The target is a MerR family regulatory protein from Actinomycetes, or possibly one domain of it. Its site is largely helical, and the binder is an antibody Fv.

Target sequence: MGQPENRLDDEDYPAYTMGRAAEIVGCSPDFLRKLGEAKLIEPLRSDGGHRRYSRYQIRLAARAREMCDEGTDIASACRIIILEDQLEEALRQNQARQDD

Starting design: VH: EVQLQQSGPELVKPGASVKMSCKASGYTFTSRYSHWVKQKPGQGLEWIGYIDTKYDTIKYNEKFKGKATLTSDKSSSTAYMELSSLTSEDSAVYYCARSLSFGYWGQGTLVTVSA VL: DIVMTQSPATLSVTPGDRVSLSCRASQSRIGLVHWYRQKSHESPRLLIKYEFLRASGIPSRFSGSGSGSDFTLSINSVEPEDVGVYYCQNFDPTFNTFGSGTKLEIK

Co-folded model of the target and the binder:
């Protein structure tokens, strides 16, 4: 029994269809596809447009949509989110060193 | 600065209708949905619905279908909610809020339904 | 319909206490969870969005976590200004609901 075909981590289960994810985010399915093209979100299942999204990926899409609604283009929004997450990780690592 | 300015308090009789407004400023009105929330005195929050201010598409909480009617006016950046066939159960503060995470709320409109 | 159950209903604390407010969804397939604080006679204020992100201007003593159907708002050192009612929200256009609230008060 392997876990590679398994469900996502606990925040990623149950998996969401593209239609359901788009509904929760309040965006078009095409918006979600564009987030994939920009490398922000890669759905765990893809089946001729039959993508499955985790809760984590839905949260990323919501962050991106908020930025795009304020006028940021999708590619820039995705890059900013990726950089913000990298910065948070770097700051967390720096705090751990100071606590040592 | 994002602001949602709501219309003033309303004292109305049972069976009447009331229409309240939520004027948006500090952002592009059509870039975010306008949401409405009910709060009866001393009670919790109850979501009424939203209007997509770009396309005027509307989603209601099933509980409020037939009670609330949502509209908007892009030229004045104003969302509206009309409550019909008022009863004492409609006495509450009504808030507007901006999508998605409701980071900005109006100050609330108090509706008092009194015989 | 999804019910968001908050506990405890009231929490009385001393400044400096670490507290956790619970929000449980009636099912695991829900939308995104947000947290708000409402002070007396004020509009609600967004604290935590998308389950874990602090909203702009929210102090770092506030944090959010959760998995499955269980969500938690934590305040690692309560201050007197934190008095108010805290609401969790399932944000999903088809079944958007708020929890019943947890009232936080100072002893």
């Amino acid at each position: 029994m392997g876990q590679p075909e398994n469900r996502l981590d606990d925040e990623d289960y149950p998996a969401y269809t593209m239609g359901r994810a788009a509904e929760i985010v309040g965006c078009s399915p095409d918006f979600l596809r564009k987030l994939g093209e920009a490398k922000l979100i890669e759905p765990l299942r893809s089946d001729g447009g039959h993508r499955r999204y985790s809760r984590y990926q839905i949260r990323l899409a919501a962050r991106a949509r908020e930025m795009c609604d304020e006028g940021t283009d999708i590619a820039s929004a995705c890059r900013i989110i990726i950089l913000e997450d990298q910065l948070e990780e770097a700051l967390r690592q720096n705090q751990a060193r100071q606590d040592d | 600065e994002v602001q949602l300015q709501q219309s003033g308090p309303e004292l109305v009789k049972p069976g009447a209708s009331v229409k309240m407004s939520c004027k948006a400023s500090g952002y592009t009105f059509t870039s975010r949905y306008s949401h409405w929330v009910k709060q009866k005195p001393g009670q919790g929050l109850e979501w009424i619905g939203y209007i997509d201010t770009k396309y005027d598409t509307i989603k209601y909480n099933e509980k409020f279908k037939g009670k609330a009617t949502l509209t908007s006016d892009k030229s004045s950046s104003t969302a509206y909610m009309e409550l019909s066939s008022l009863t004492s159960e409609d006495s509450a503060v009504y808030y507007c809020a901006r999508s998605l995470s409701f980071g900005y709320w109006g100050q609330g409109t108090l509706v008092t339904v009194s015989a | 319909d999804i019910v968001m159950t908050q506990s405890p209903a009231t929490l009385s604390v001393t400044p400096g206490d670490r507290v956790s407010l619970s929000c449980r969804a009636s099912q695991s397939r829900i939308g995104l969870v947000h947290w708000y604080r409402q002070k007396s006679h004020e509009s609600p204020r967004l604290l935590i969005k998308y389950e874990f992100l602090r909203a702009s201007g929210i102090p770092s003593r506030f944090s959010g976590s959760g998995s499955g159907s269980d969500f938690t708002l934590s305040i690692n050192s309560v201050e007197p200004e934190d008095v108010g009612v805290y609401y969790c929200q399932n944000f999903d256009p088809t079944f958007n609901t708020f929890g019943s609230g947890t009232k936080l008060e100072i002893k």

The site includes hydrophobic Ile24, Val25 and Ile58, basic Arg55, Arg59 and Arg63, and acidic Glu66, Asp69 and Glu70. Antibody residues are marked heavy or light and numbered sequentially along each chain; unmarked residues are the target's. All structures and binding effects here are computed, not measured. Each design mutates the reference, the best design so far.

## Design 1: Aromatics in CDR-L2

Light Glu51 forms salt bridges with Arg55 and Arg59, while light Leu53 rests against Arg63. What do light p.Glu51Tyr and p.Leu53Trp do?

Prediction: Together they are predicted to impair binding severely, leaving no reliable model of the complex. Removing an acid beside arginines may contribute.

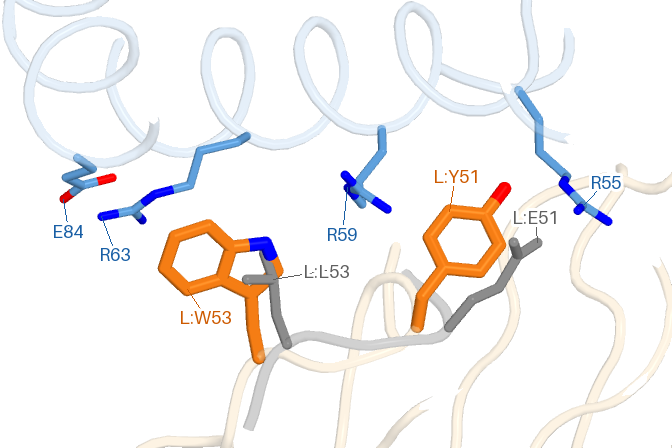
Light p.Glu51Tyr and p.Leu53Trp with Arg55, Arg59 and Arg63 (old side chains gray, new ones orange, target residues blue). Dashes in these pictures mark polar contacts in a single prediction; a bond that most other predictions lack is treated as absent in the text.

## Design 2: Valine and aspartate

Light Leu32 lies against Ile24 and Ile58; light Thr94 grazes Arg20 and Glu23. How do light p.Leu32Val and p.Thr94Asp fare?

Prediction: This is a predicted loss, and the antibody's placement becomes uncertain. Valine may fall short of the isoleucines, though the aspartate could also be responsible.

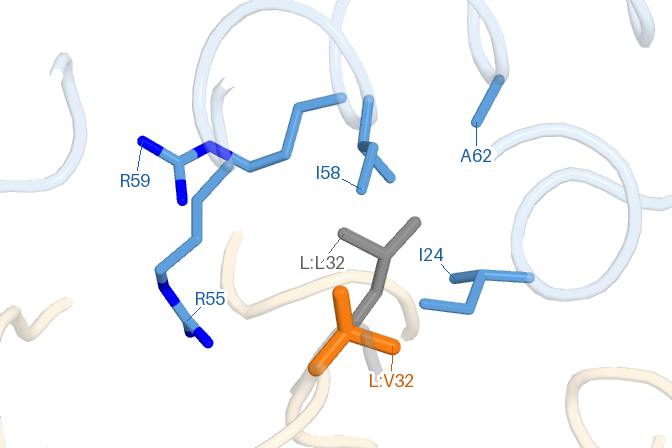
Light p.Leu32Val with Ile24 and Ile58.

## Design 3: Smaller neighbors

Light Tyr50 contacts Arg59, Ala62 and Arg63 and hydrogen-bonds to Glu66. Light Glu51 pairs with Arg55 and Arg59. What follows from light p.Tyr50Gln and p.Glu51Asp?

Prediction: The pair is predicted to improve binding and becomes the reference. Glutamine retains Ala62 and Glu66, and aspartate keeps the salt bridges. The shorter acid may fit better, but neither mutation is isolated here.

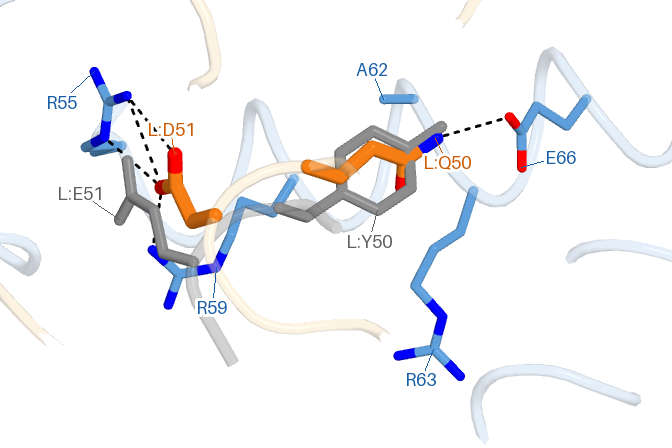
Light p.Tyr50Gln and p.Glu51Asp with Arg55, Arg59 and Glu66.

## Design 4: Tyrosine in CDR-L3

Light Pro93 sits against Glu23 and Ile24. What happens with light p.Pro93Tyr?

Prediction: A large predicted loss follows. Without a dependable bound structure, contacts cannot explain it.

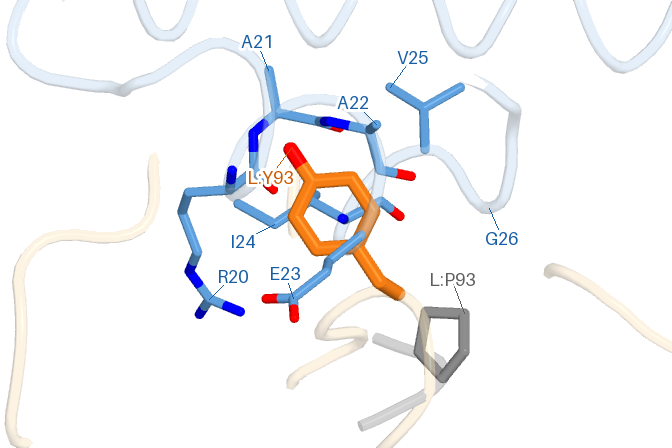
Light p.Pro93Tyr overlaid on the reference's pose, with Glu23, Ile24 and Val25.

## Design 5: Leucine in CDR-H3

Heavy Arg98, initially paired with Glu70, only brushes it in the reference. Does heavy p.Arg98Leu matter?

Prediction: It is predicted to be helpful and is carried forward. Leucine makes no lasting target contact, but heavy Ser101 gains hydrogen bonds to Glu66, while heavy Arg32 loses its Glu70 salt bridge. The benefit may be indirect, through loop shape.

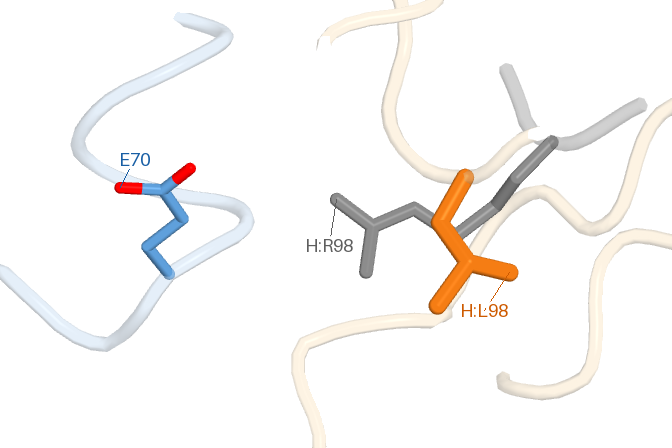
Heavy p.Arg98Leu with Glu70.

## Design 6: Revisiting light 50

Light Gln50 touches Ala62 and Arg63 and hydrogen-bonds to Glu66. What does the reversion, light p.Gln50Tyr, do?

Prediction: It is predicted to be harmless, and the reference stays. Tyrosine keeps those contacts and adds packing against Glu66, perhaps offset by heavy Arg32 losing its Asp69 salt bridge.

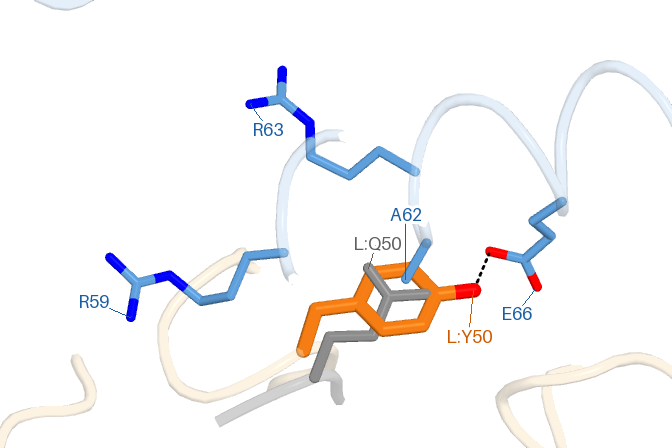
Light p.Gln50Tyr with Ala62, Arg63 and Glu66.

## Design 7: Arginine and tyrosine

Heavy Leu100 leans on Arg65, and light Gln50 still meets Ala62, Arg63 and Glu66. What if heavy p.Leu100Arg accompanies light p.Gln50Tyr?

Prediction: A predicted gain makes this the new reference. Tyrosine behaves as before. Despite the like charge of Arg65, arginine lies along it and Glu66, pairs with Asp69 and hydrogen-bonds to the Val25 and Gly26 backbone. Since tyrosine alone is neutral, arginine's long, polar reach probably supplies the benefit.

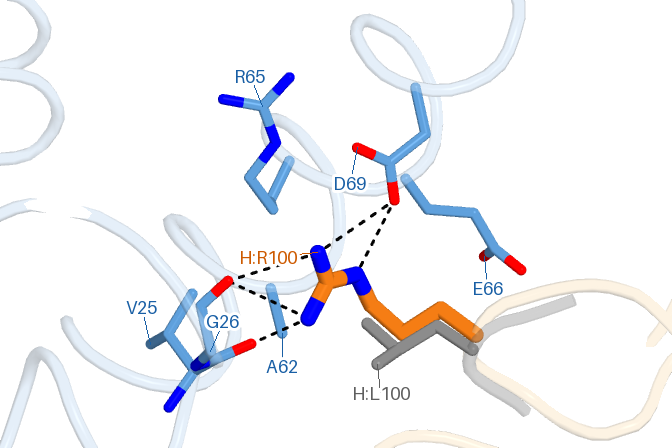
Heavy p.Leu100Arg with Val25, Gly26, Arg65 and Asp69.

## Design 8: Hydrophobic swaps

Light Leu53 contacts Arg63, while light Phe91 just skims Ile24. How do light p.Leu53Ile and p.Phe91Leu compare?

Prediction: The pair is predicted to be very harmful. Isoleucine still meets Arg63, and leucine has no persistent target contact. Such small differences do not explain the loss; the antibody's own packing might suffer.

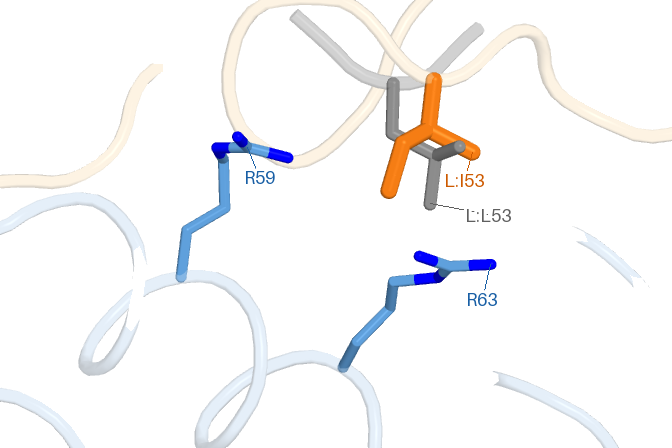
Light p.Leu53Ile with Arg59 and Arg63.

## Design 9: Histidine and threonine

Heavy Arg100 spans Val25, Gly26, Arg65, Glu66 and Asp69; light Asp92 pairs with Arg20. What comes of heavy p.Arg100His with light p.Asp92Thr?

Prediction: Predicted binding is about the same, so neither is kept. The salt bridges disappear, leaving histidine against Arg65 and threonine against Ile24. The new packing may compensate.

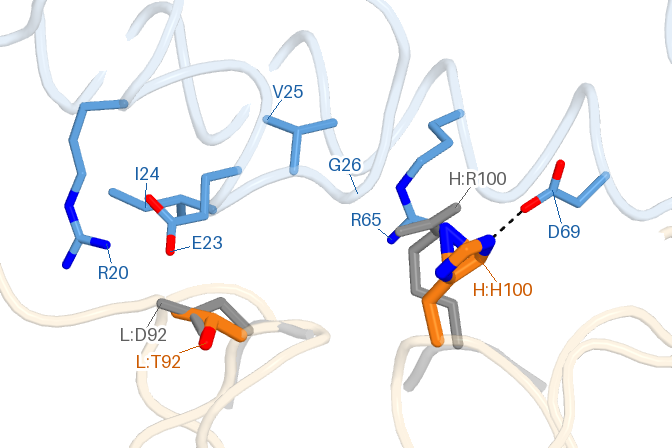
Heavy p.Arg100His and light p.Asp92Thr with Arg20, Ile24, Arg65 and Asp69.

## Design 10: Alanine and methionine

Light Arg29 touches Leu8 and Tyr16 and hydrogen-bonds with Ala15 and Arg20. Light Pro93 now contacts Ile24 and Gly26. What about light p.Arg29Ala with p.Pro93Met?

Prediction: The combination is predicted to be neutral, and the reference stands. Alanine keeps the packing but loses the hydrogen bonds. Methionine meets Val25 and Gly26 and bonds backbone to backbone with Ile24. These effects may cancel.

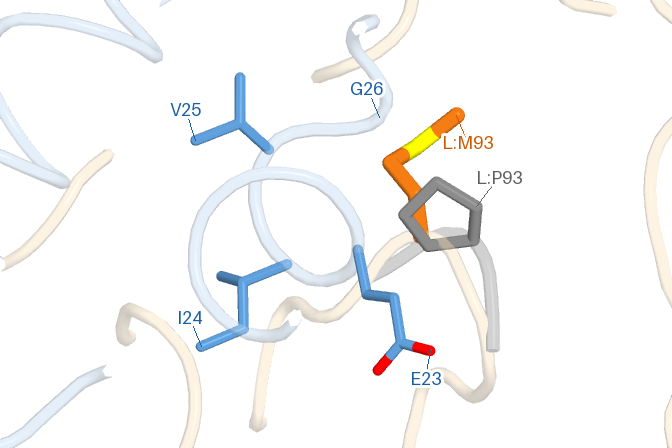
Light p.Pro93Met with Ile24, Val25 and Gly26.

## Design 11: The light-chain aspartates

Light Asp51 forms salt bridges with Arg55 and Arg59, as light Asp92 does with Arg20. Where do light p.Asp51Gln and p.Asp92Phe lead?

Prediction: They are predicted to impair binding sharply, and no convincing complex emerges. Design 9 tolerates losing the charge at light 92, so suspicion falls on the missing light 51 acid or on phenylalanine's bulk.

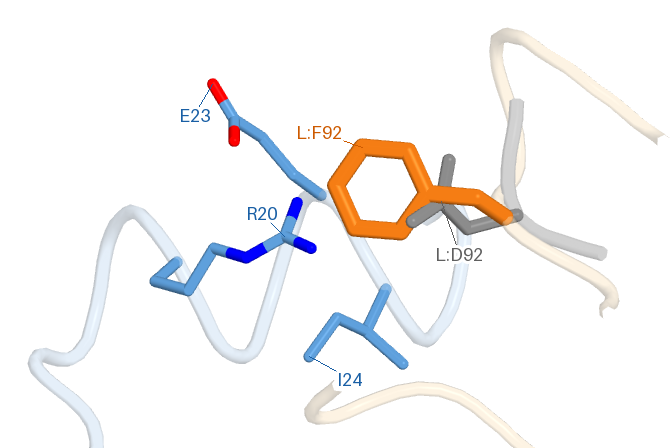
Light p.Asp92Phe overlaid on the reference's pose, with Arg20, Glu23 and Ile24.

## Design 12: Tyrosines in CDR-L1

Light Arg29 engages Leu8, Ala15, Tyr16 and Arg20; light Leu32 sits among Ile24, Ile58 and Arg59. What do light p.Arg29Tyr and p.Leu32Tyr bring?

Prediction: The predicted loss is large, with the binding arrangement unresolved. A ring may crowd the leucine's niche, though either mutation could be to blame.

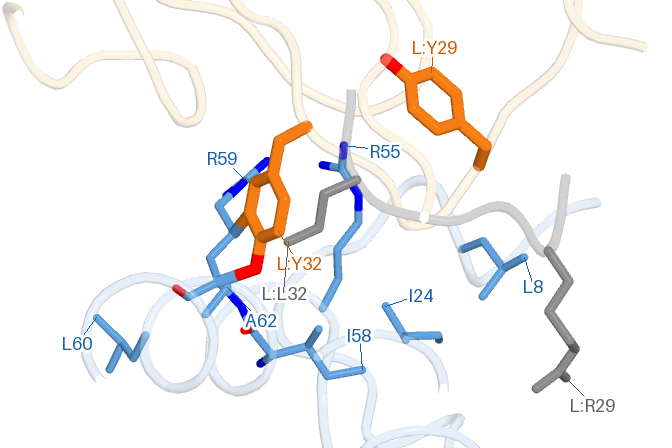
Light p.Arg29Tyr and p.Leu32Tyr with Leu8, Ile24 and Ile58.

## Design 13: A leucine isomer

Light Leu32 contacts Ile24, Ile58 and Arg59. Does moving a methyl branch, through light p.Leu32Ile, change anything?

Prediction: It is predicted to be strongly harmful. Isoleucine retains Ile24 and Ile58 but loses Arg59, suggesting that this niche selects for shape as well as hydrophobicity.

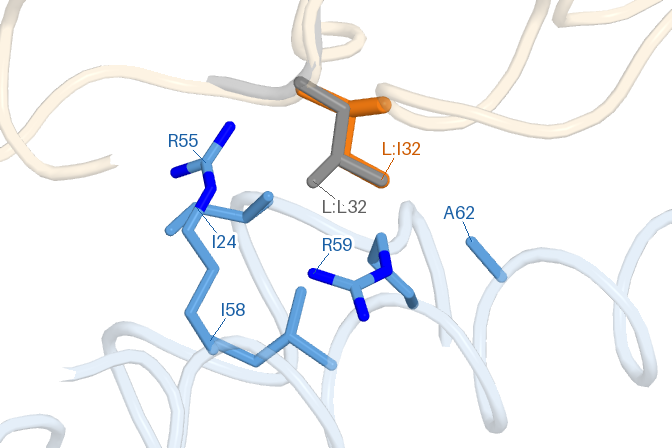
Light p.Leu32Ile with Ile24, Ile58 and Arg59.

## Design 14: Adding charges

Light Leu32 touches Arg59 alongside Ile24 and Ile58, while light Tyr50 meets Ala62, Arg63 and Glu66. How do light p.Leu32Glu and p.Tyr50Arg fare?

Prediction: Predicted binding falls steeply, and the antibody cannot be placed reliably. Although each new charge has a potential partner, glutamate may be buried against isoleucines and arginine repelled by Arg63.

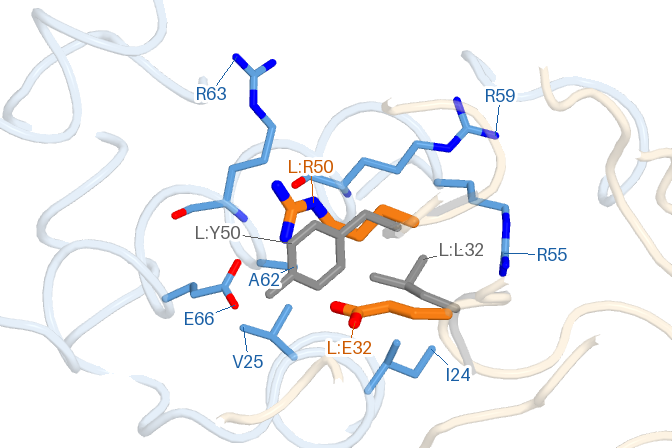
Light p.Leu32Glu and p.Tyr50Arg overlaid on the reference's pose, with Ile24, Arg59, Arg63 and Glu66.

## Design 15: Asparagine and phenylalanine

Heavy Arg100 links Val25 and Gly26 to Arg65, Glu66 and Asp69; light Pro93 touches Ile24 and Gly26. What results from heavy p.Arg100Asn with light p.Pro93Phe?

Prediction: The pair is predicted to be harmless but is not adopted. Asparagine hardly reaches the target. Phenylalanine may compensate, contacting Val25 and Gly26 and forming a backbone hydrogen bond with Glu23. Size alone therefore seems unlikely to explain tyrosine's result in Design 4.

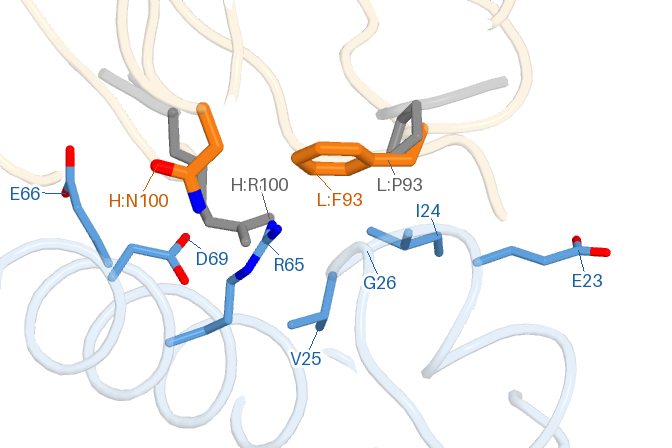
Heavy p.Arg100Asn and light p.Pro93Phe with Glu23, Val25, Gly26 and Asp69.

## Design 16: Methionine alone

Light Pro93 rests on Ile24 and Gly26. What does light p.Pro93Met do by itself?

Prediction: It is predicted to improve binding and is kept. Methionine covers Ile24, Val25 and Gly26 and hydrogen-bonds to the Ile24 backbone, plausibly through the backbone NH that proline lacks. By comparison, light p.Arg29Ala appears to mask this gain in Design 10.

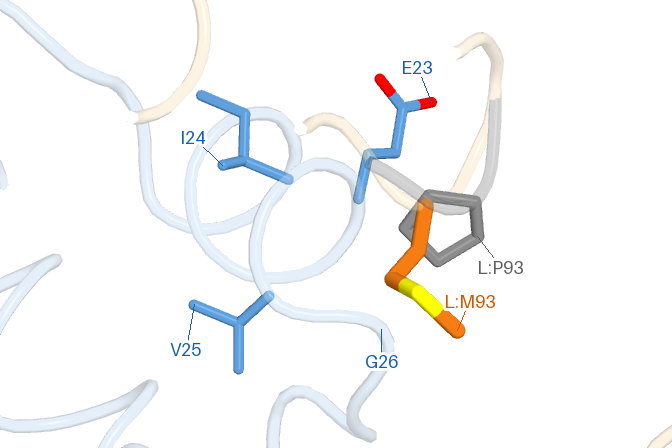
Light p.Pro93Met with Glu23, Ile24, Val25 and Gly26.

## What this target wants

Design 16 is the best overall, with a large predicted gain over the start. It carries heavy p.Arg98Leu and p.Leu100Arg, plus light p.Glu51Asp and p.Pro93Met.

Final design: VH: EVQLQQSGPELVKPGASVKMSCKASGYTFTSRYSHWVKQKPGQGLEWIGYIDTKYDTIKYNEKFKGKATLTSDKSSSTAYMELSSLTSEDSAVYYCALSRSFGYWGQGTLVTVSA VL: DIVMTQSPATLSVTPGDRVSLSCRASQSRIGLVHWYRQKSHESPRLLIKYDFLRASGIPSRFSGSGSGSDFTLSINSVEPEDVGVYYCQNFDMTFNTFGSGTKLEIK

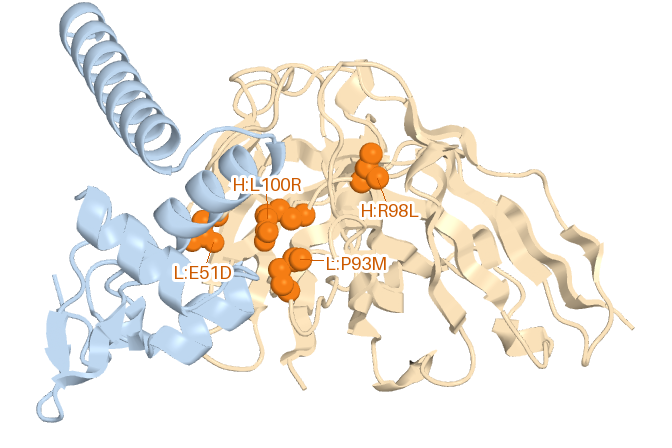
The final complex, with the target pale blue, the binder pale orange and side chains that differ from the start as orange spheres.

The predictions favor leucine at light 32 beside Ile58, an acid at light 51 facing Arg55 and Arg59, and methionine at light 93 along Ile24 to Gly26. Light 50 accepts glutamine or tyrosine, each hydrogen-bonding to Glu66. Arginines at light 29 and heavy 100 reach the target's backbone, although the latter is replaceable in some combinations. Leucine is favored at heavy 98 without steady target contact.

The predictions argue against isoleucine at light 32 and tyrosine at light 93. Less conclusively, because the mutations come in pairs, they also discourage the other light 32 replacements, removing the light 51 acid, and changing light Leu53 and light Phe91 together.